# Fitting a Helical Minibinder to an Acyl-CoA Dehydrogenase

A helical protein surface poses an awkward recognition problem. Glycine, alanine and serine leave shallow hollows, branched hydrocarbon side chains rise between them, and charged groups need either water or a partner. The site examined here, on an acyl-CoA dehydrogenase from Ruegeria arenilitoris, combined all three features. Every structure and binding effect described below was computed, and none was measured.

Target sequence: MAIDIARVSIASGCCGLMQAALDTALSYSKNRKMFGGKNLDLDGIQWMLGEVATDLEASKLLYRKAAESLGTPEGPLMAAHAKRFVPDAAVKAANTCTQVLGGMGLLQPYGLDRLSRLAQMLRIVDGTTEISRVVIGRALQKRAVTLPDLPVPKGFGETG

Starting binder sequence: DDDDDDDDDDETEDSLFIKKITKLILDITEEIIDFAEKFVSEENKKDLKEPKEVIDKARKLLQ

Co-folded model of the target and the binder:
């Protein structure tokens, strides 16, 4: 119980980091001008920040489901899903937002360097992504027992 | 009674250690959320209320 509680809480904190990174990058990009237009008007910048925005929405849904699952039989698995996915998404979001700001993204007034280090710390605390993959893999093994066997095509499973 | 302190002490010590580490993780995570709020627009600060509520509920469950 306590470990799963910590994992869900870490995922919720990572979403806060992602929101901060995205808002920082948007605020920077809306005012910076390149080639007669704002940096945010560039397709490449929009695609980069769009990926962060989508990952943030997915991360929010995942940790919310994990939080709702605490104390149920699904709780440990949902906590593992959140801990596997959300911290990795937060690290990626911080890196993407730093790239959008270029060299300015590492300056302390923007805070992205600190946000990136905090995302990395939360990725490691209470088990790495690799540990979460083990928990998920074991759950998949159990699920597979309930699935019907597929017919083995002639020649595929007949190696010696 | 003669066995009033034994195997429960070992399980209690491990459980207490896990509780202490979990409390530290919750405290650090909340500090991180407070830091993140500095960079979130006023319109989006409401989106950080839910992560803090998750931590508050987590502290209650831990007790």
């Amino acid at each position: 119980m306590a470990i799963d509680i910590a994992r869900v809480s870490i995922a919720s904190g990572c979403c806060g980091l992602m929101q901060a990174a995205l808002d920082t990058a948007l605020s920077y990009s809306k005012n910076r001008k390149m080639f007669g237009g704002k940096n945010l008007d560039l397709d490449g910048i929009q695609w980069m920040l769009g990926e962060v925005a989508t990952d943030l929405e997915a991360s929010k849904l995942l940790y919310r489901k994990a939080a709702e699952s605490l104390g149920t039989p699904e709780g440990p698995l949902m906590a593992a899903h959140a801990k596997r996915f959300v911290p990795d998404a937060a690290v990626k979001a911080a890196n993407t937002c730093t790239q959008v700001l270029g060299g300015m993204g590492l300056l302390q007034p923007y805070g992205l360097d600190r946000l990136s280090r905090l995302a990395q710390m939360l990725r490691i605390v209470d088990g790495t992504t690799e540990i979460s993959r083990v928990v998920i893999g074991r759950a998949l093994q159990k699920r597979a027992v309930t699935l019907p066997d597929l017919p083995v095509p002639k020649g595929f499973g007949e190696t010696g | 009674d003669d066995d009033d302190d034994d195997d429960d002490d070992d399980e209690t010590e491990d459980s207490l250690f896990i509780k202490k580490i979990t409390k530290l993780i919750l405290d650090i995570t909340e500090e991180i959320i407070d830091f993140a709020e500095k960079f979130v627009s006023e319109e989006n600060k409401k989106d950080l209320k839910e992560p803090k509520e998750v931590i508050d509920k987590a502290r209650k469950l831990l007790q």

The 63-residue binder met the target with two helices and their connecting loop. Each new design was made from the best one so far, called the working design, and compared with it.

## F35A and E50H

The predicted interface with F35A and E50H was far worse than that of the starting design. F35, in the first helix, had packed against target R114, L115 and L118. E50, in the second, had formed a salt bridge with target R64 and a hydrogen bond with Y63. No reliable bound structure emerged, and the loss could not be divided between the missing ring and the missing charge.

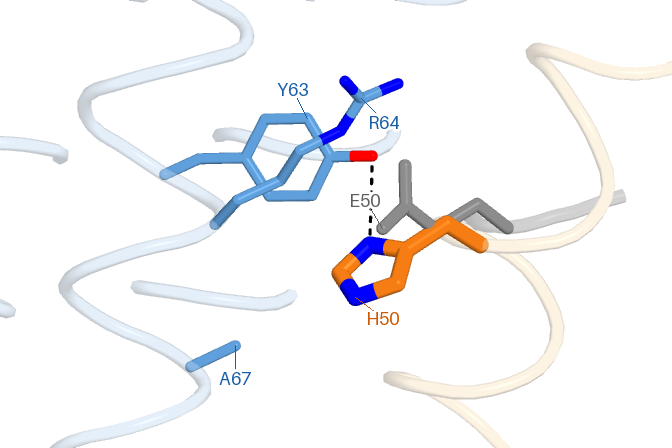
E50H near target Y63, R64 and A67, with the old side chain gray, the new one orange and target residues blue. In every panel, a dashed line is a polar contact in that particular model; the text counts only contacts that most of the models share.

## T29S

When T29S was introduced, predicted affinity fell sharply. T29, in the first helix, had only grazed target S9, I10, G13 and L122, yet the variant could not be docked with confidence. Serine keeps the hydroxyl of threonine but lacks its methyl group. That methyl may have filled a small space, although such light contacts did not explain so large a loss.

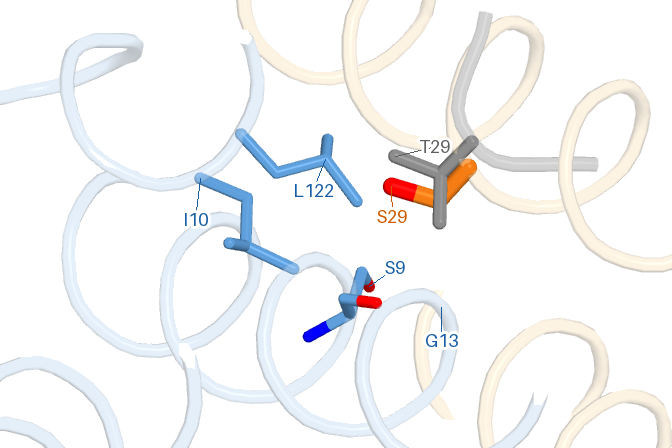
T29S beside target S9, I10, G13 and L122.

## I33T

Calculations indicated that I33T disfavored complex formation. I33, one helical turn further along, had rested on target G13, which threonine scarcely reached. Because glycine has no side chain, a partner must supply the bulk to cover it, and the shorter, more polar threonine probably supplied too little.

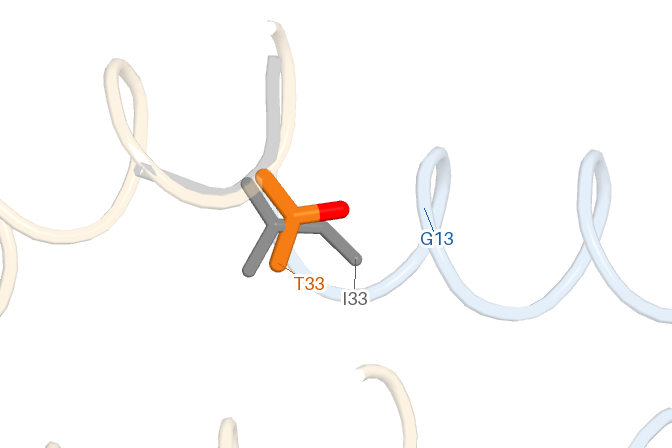
I33T opposite target G13.

## F35Y

The F35Y form was predicted to grip the target about as tightly as the working design. Tyrosine packed against target R114, L115 and L118 just as phenylalanine had. The ring apparently did the work, and the added hydroxyl brought no evident benefit. F35 was retained.

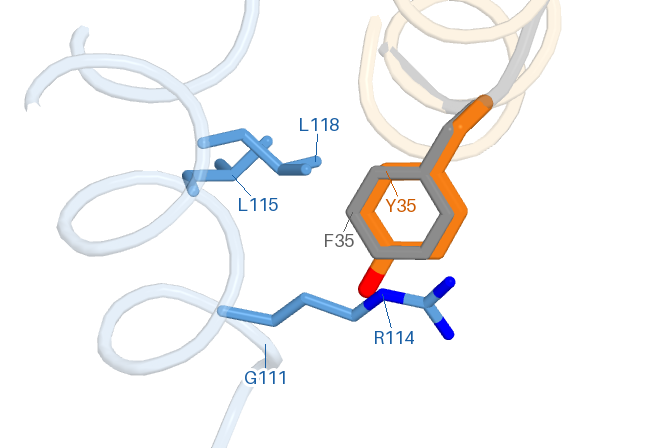
F35Y among target G111, R114, L115 and L118.

## T22V and S41M

Predicted binding after T22V and S41M was better than before. In the first helix, valine replaced the hydroxyl of threonine with a methyl, keeping contact with target A2 and adding A6. In the loop, methionine preserved the backbone hydrogen bond to target D23, while its longer side chain packed against D23 and the target's L26. Both plausibly buried more nonpolar surface, but neither was tested alone. The pair entered the working design.

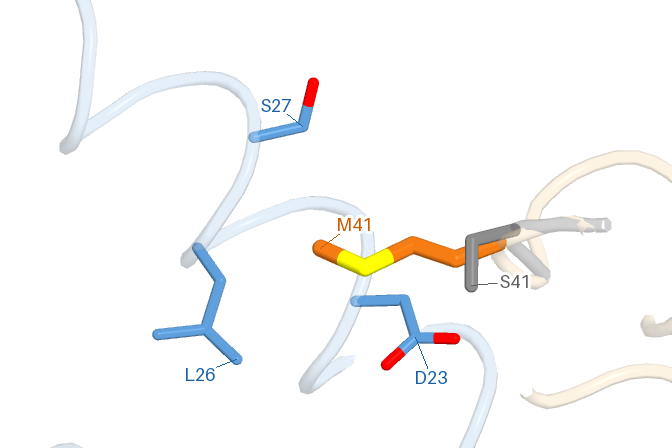
S41M near target D23, L26 and S27.

## T29L and F39E

The modelled interface with T29L and F39E was much poorer than that of the working design, and no dependable binding arrangement was found. Leucine added bulk where T29 had lightly met target S9, I10, G13 and L122. Glutamate put a charge where F39, late in the first helix, had packed against target A20, Y110 and G111. Crowding or the cost of burying a carboxylate could have been responsible.

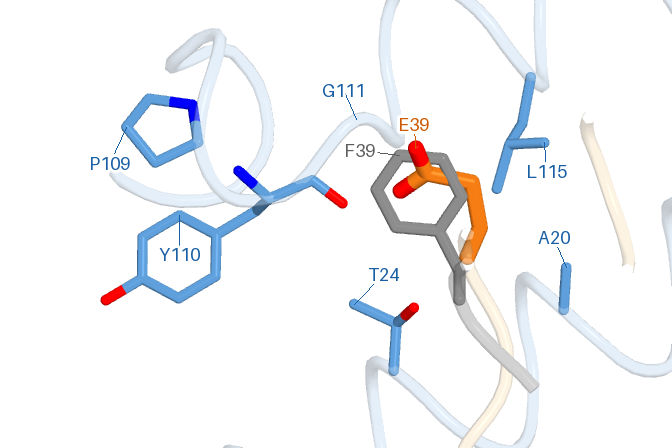
F39E, laid onto the earlier design's pose, with target A20, T24, P109, Y110, G111 and L115.

## F39L

With F39L in the binder, predicted affinity fell. Leucine kept target G111 and picked up L115, but gave up A20 and Y110. Elsewhere, binder N44 gained packing on target D23, while binder D47 lost its salt bridge to target K60. Nonpolar character alone seemed insufficient here, perhaps because a flat ring spans this surface better.

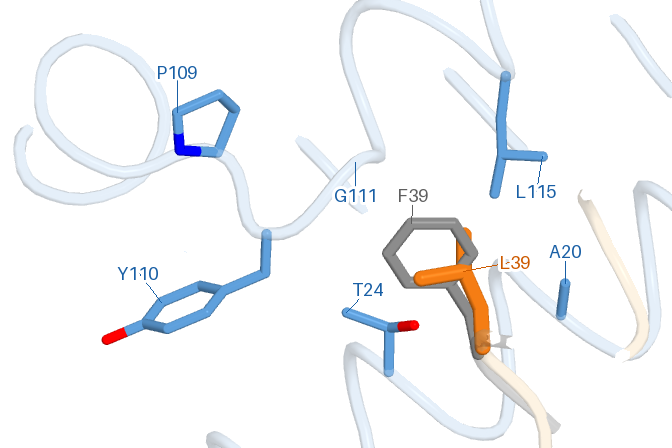
F39L with target A20, T24, P109, Y110, G111 and L115.

## I32K

Calculations indicated that I32K strongly disfavored association. I32, in the first helix, had nestled against target L17, L118 and L122, and the lysine variant yielded no trustworthy complex. A leucine cluster offers an ammonium group nothing in exchange for the water it must shed, which was the likely penalty.

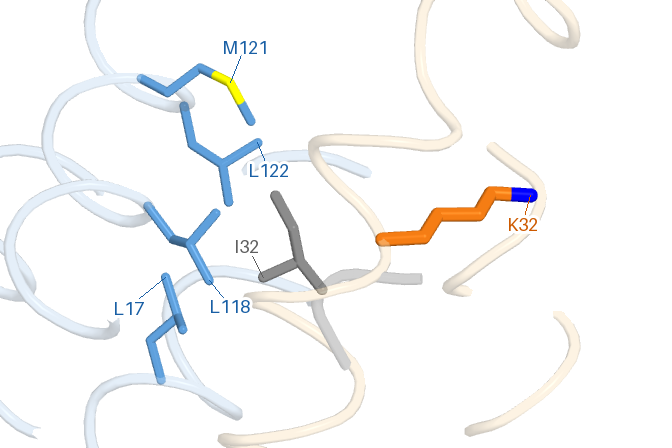
I32K, laid onto the earlier design's pose, with target L17, L118, M121 and L122.

## V22F and V54S

The form carrying V22F and V54S was predicted to hold the target far more weakly, and its position on the target was uncertain. V22 had fitted against target A2 and A6, while V54, in the second helix, had packed on target S12 and Y63. The ring may have been too large for the first site, or serine too small and polar for the second.

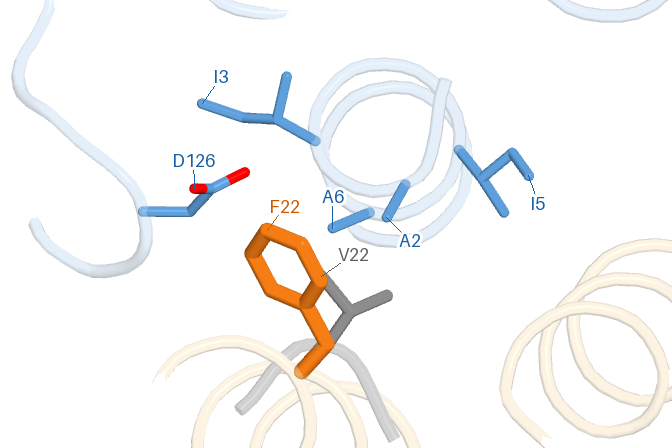
V22F near target A2, I3, I5, A6 and D126.

## L26K

Computed binding after L26K was far worse than that of the working design. The binder's L26, in the first helix, had only brushed target S9, yet lysine left no convincing bound structure. That contact offered little explanation. The leucine may have helped to hold the binder's helices together, or the charge may have lain too close to the interface.

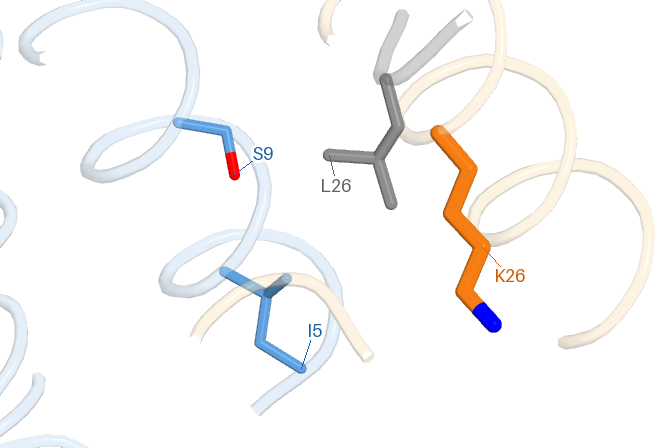
L26K, laid onto the earlier design's pose, with target I5 and S9.

## F35I

The predicted interface with F35I was worse than that of the working design. Isoleucine kept target L118 but lost R114 and L115. New packing of binder F39 on target L115, and of binder N44 on target D23, did not compensate. Since tyrosine had been tolerated, this position appeared to need the reach and flat face of an aromatic ring.

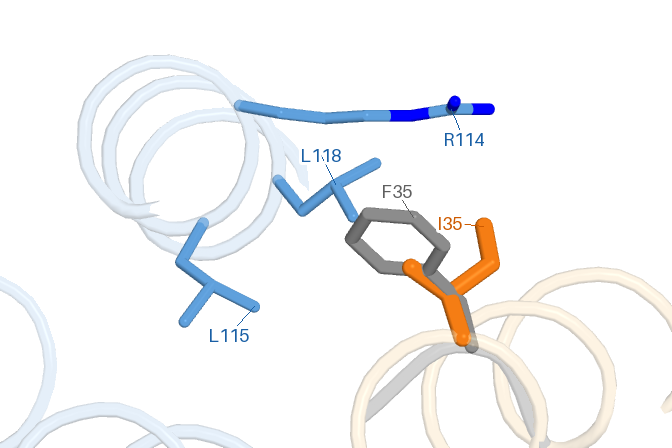
F35I against target R114, L115 and L118.

## V54A

Putting V54A into the binder lowered its predicted affinity. Alanine made only glancing contact with target S12 and Y63, where valine had packed, and the hydrogen bond from binder E50 to Y63 also disappeared. Removing two methyl groups probably left this part of the interface underfilled.

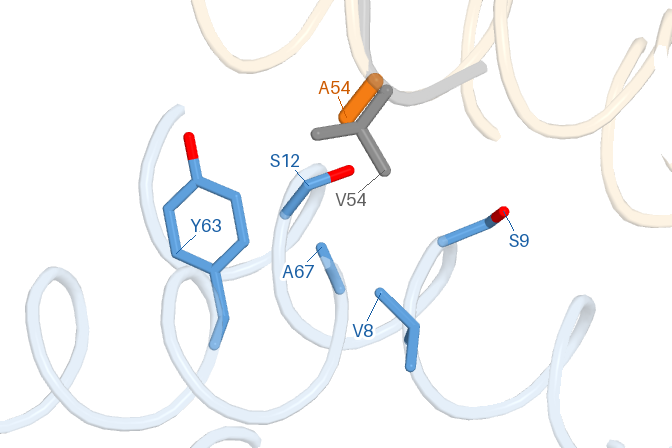
V54A among target V8, S9, S12, Y63 and A67.

## I25Y

In the calculations, I25Y disfavored complex formation. I25, in the first helix, had packed against target A6, I10 and V125. Tyrosine kept V125 and reached D126, both in a target loop, but left the helical residues A6 and I10. The compact aliphatic side chain seemed to fit a recess that the ring could not.

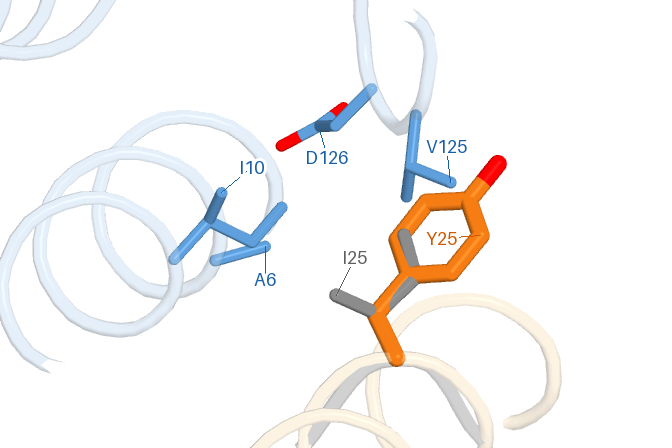
I25Y with target A6, I10, V125 and D126.

## F35I and E50K

The form with F35I and E50K was expected to grip the target much less tightly. Of the ring's former partners, isoleucine kept only target R114. Lysine replaced the salt bridge to target R64 with a close approach of positive charges and lost the contacts with Y63. Binder V54 also parted from target Y63, and binder L61 from target L70. F35I alone had been less damaging, so the charge reversal probably deepened the loss.

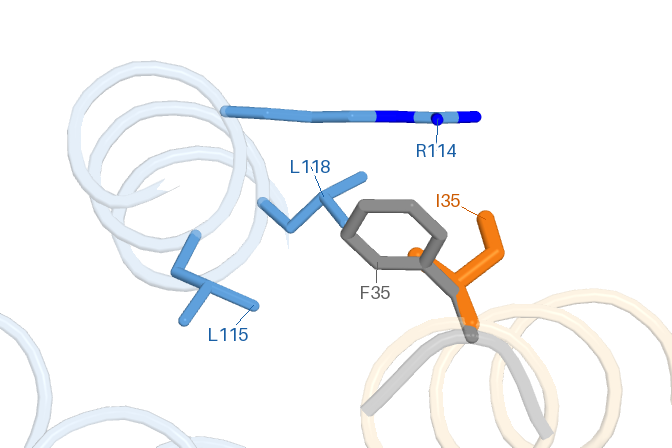
F35I beside target R114, L115 and L118.

## N44H and A58V

Modelled binding after N44H and A58V was far poorer than that of the working design, although both second-helix positions gained contacts. Histidine kept the interactions of asparagine with target Q19 and D23, adding a hydrogen bond to Q19 and packing on D23. Valine packed on target I5, which alanine had only skimmed. However, binder V54 lost target S12 and Y63, and binder E50 lost its packing on Y63. Either larger side chain may have propped the helix away from the target.

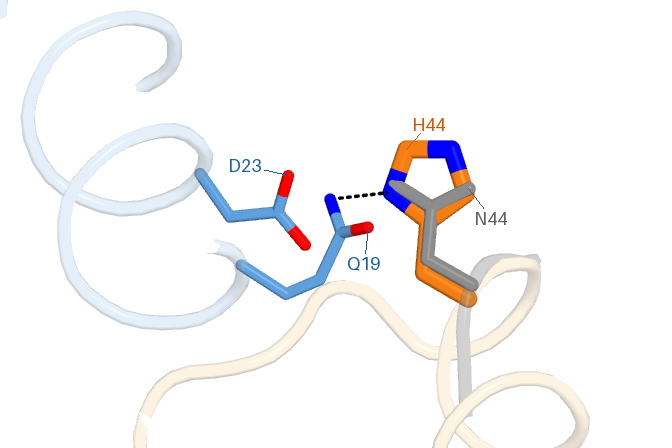
N44H near target Q19 and D23.

## P51A

The predicted interface with P51A was far better than that of the working design. Alanine packed on target S12 as proline had, so the differences lay elsewhere. Binder D47 gained a salt bridge to target R64 and packing on K60, and binder L26 settled against target I5. Meanwhile, binder E50 lost its contacts with target Y63, and binder V54 its packing on S12.

Proline lacks the amide hydrogen needed for regular helical bonding, whereas alanine strongly favors a helix. The substitution may therefore have let the second helix relax into a better position. It joined the working design.

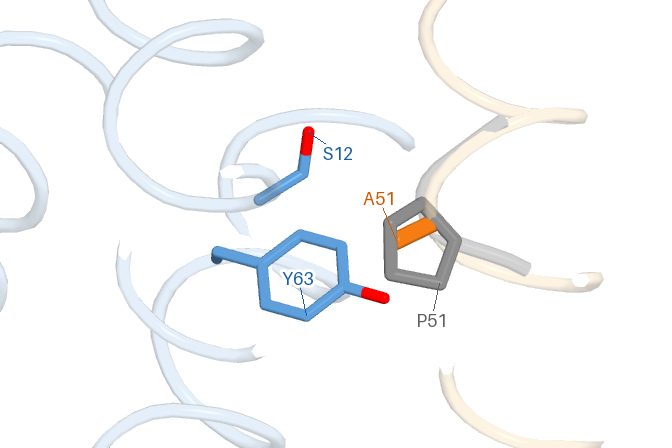
P51A with target S12 and Y63.

## F39R

When F39R was introduced, predicted affinity declined. Phenylalanine had packed on target A20 and G111, but arginine only skirted those residues, D23 and T24, forming no salt bridge with the aspartate. New contacts of binder A36 with target G16, and binder I55 with target S9, did not offset the loss. As with leucine, the ring's broad face was probably missed.

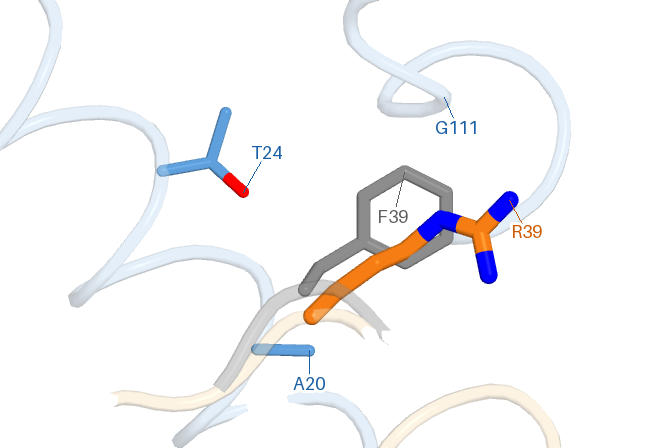
F39R near target A20, T24 and G111.

## F35Y with A51 in place

Calculations indicated that F35Y, now made in the binder carrying P51A, was roughly neutral toward complex formation. Tyrosine again reproduced the packing on target R114, L115 and L118, suggesting that either ring served in both backgrounds. The working design kept phenylalanine.

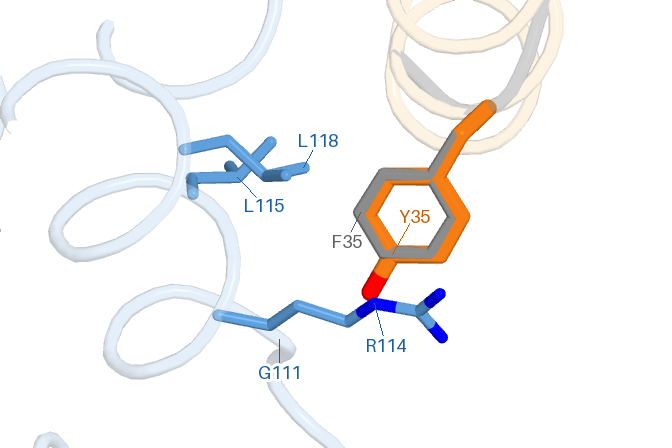
F35Y with target G111, R114, L115 and L118.

## L61M

The L61M form was predicted to hold the target about as tightly as the working design. L61, near the end of the second helix, had packed on target I5 and L70, whereas methionine touched only L70. This peripheral position seemed tolerant of another nonpolar side chain, and leucine stayed.

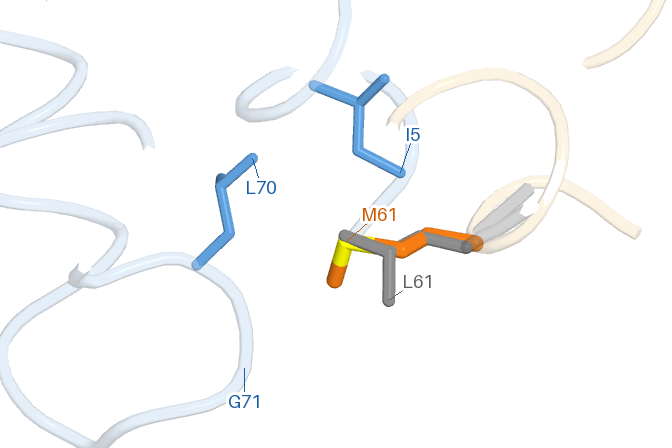
L61M near target I5, L70 and G71.

## The resulting binder

The best design carried T22V, S41M and P51A. Its interface was modelled with confidence, and it was predicted to bind far better than the starting design.

Final binder sequence: DDDDDDDDDDETEDSLFIKKIVKLILDITEEIIDFAEKFVMEENKKDLKEAKEVIDKARKLLQ

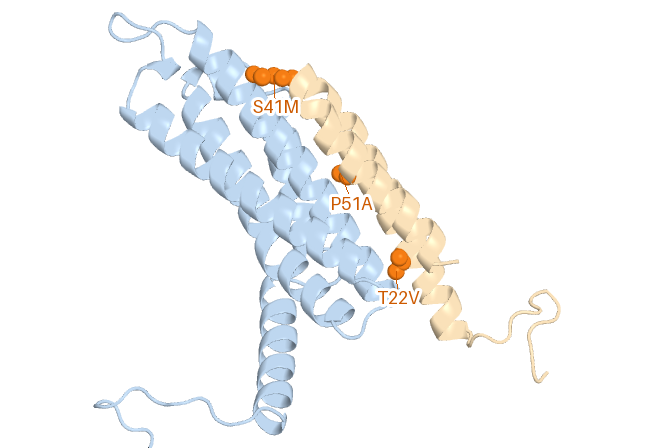
The final complex, with the target pale blue, the binder pale orange and side chains that differ from the start as orange spheres.

## What the target asked of a binder

The predictions favored a well-fitted nonpolar face on the first helix: isoleucine at binder position 25 against target A6, I10 and V125, at 32 against the leucine cluster, and at 33 over G13. They favored phenylalanine or tyrosine at 35, against target R114, L115 and L118, and phenylalanine at 39, over A20 and G111. Binder T29 and L26 mattered more than their sparse contacts implied. V22 and the loop residue M41 were favored as a pair.

On the second helix, the models preferred alanine to proline at 51 and valine to alanine at 54 beside target Y63, with the acidic binder residues D47 and E50 facing the target's K60 and R64 patch. Position 61 accepted leucine or methionine.

The predictions argued against positive charge at binder positions 26, 32, 39 and probably 50, against tyrosine at 25, against trimming 29, 33 or 54, and against enlarging 44 and 58 together. Throughout, added local contacts were a poor guide to computed binding when packing elsewhere was lost.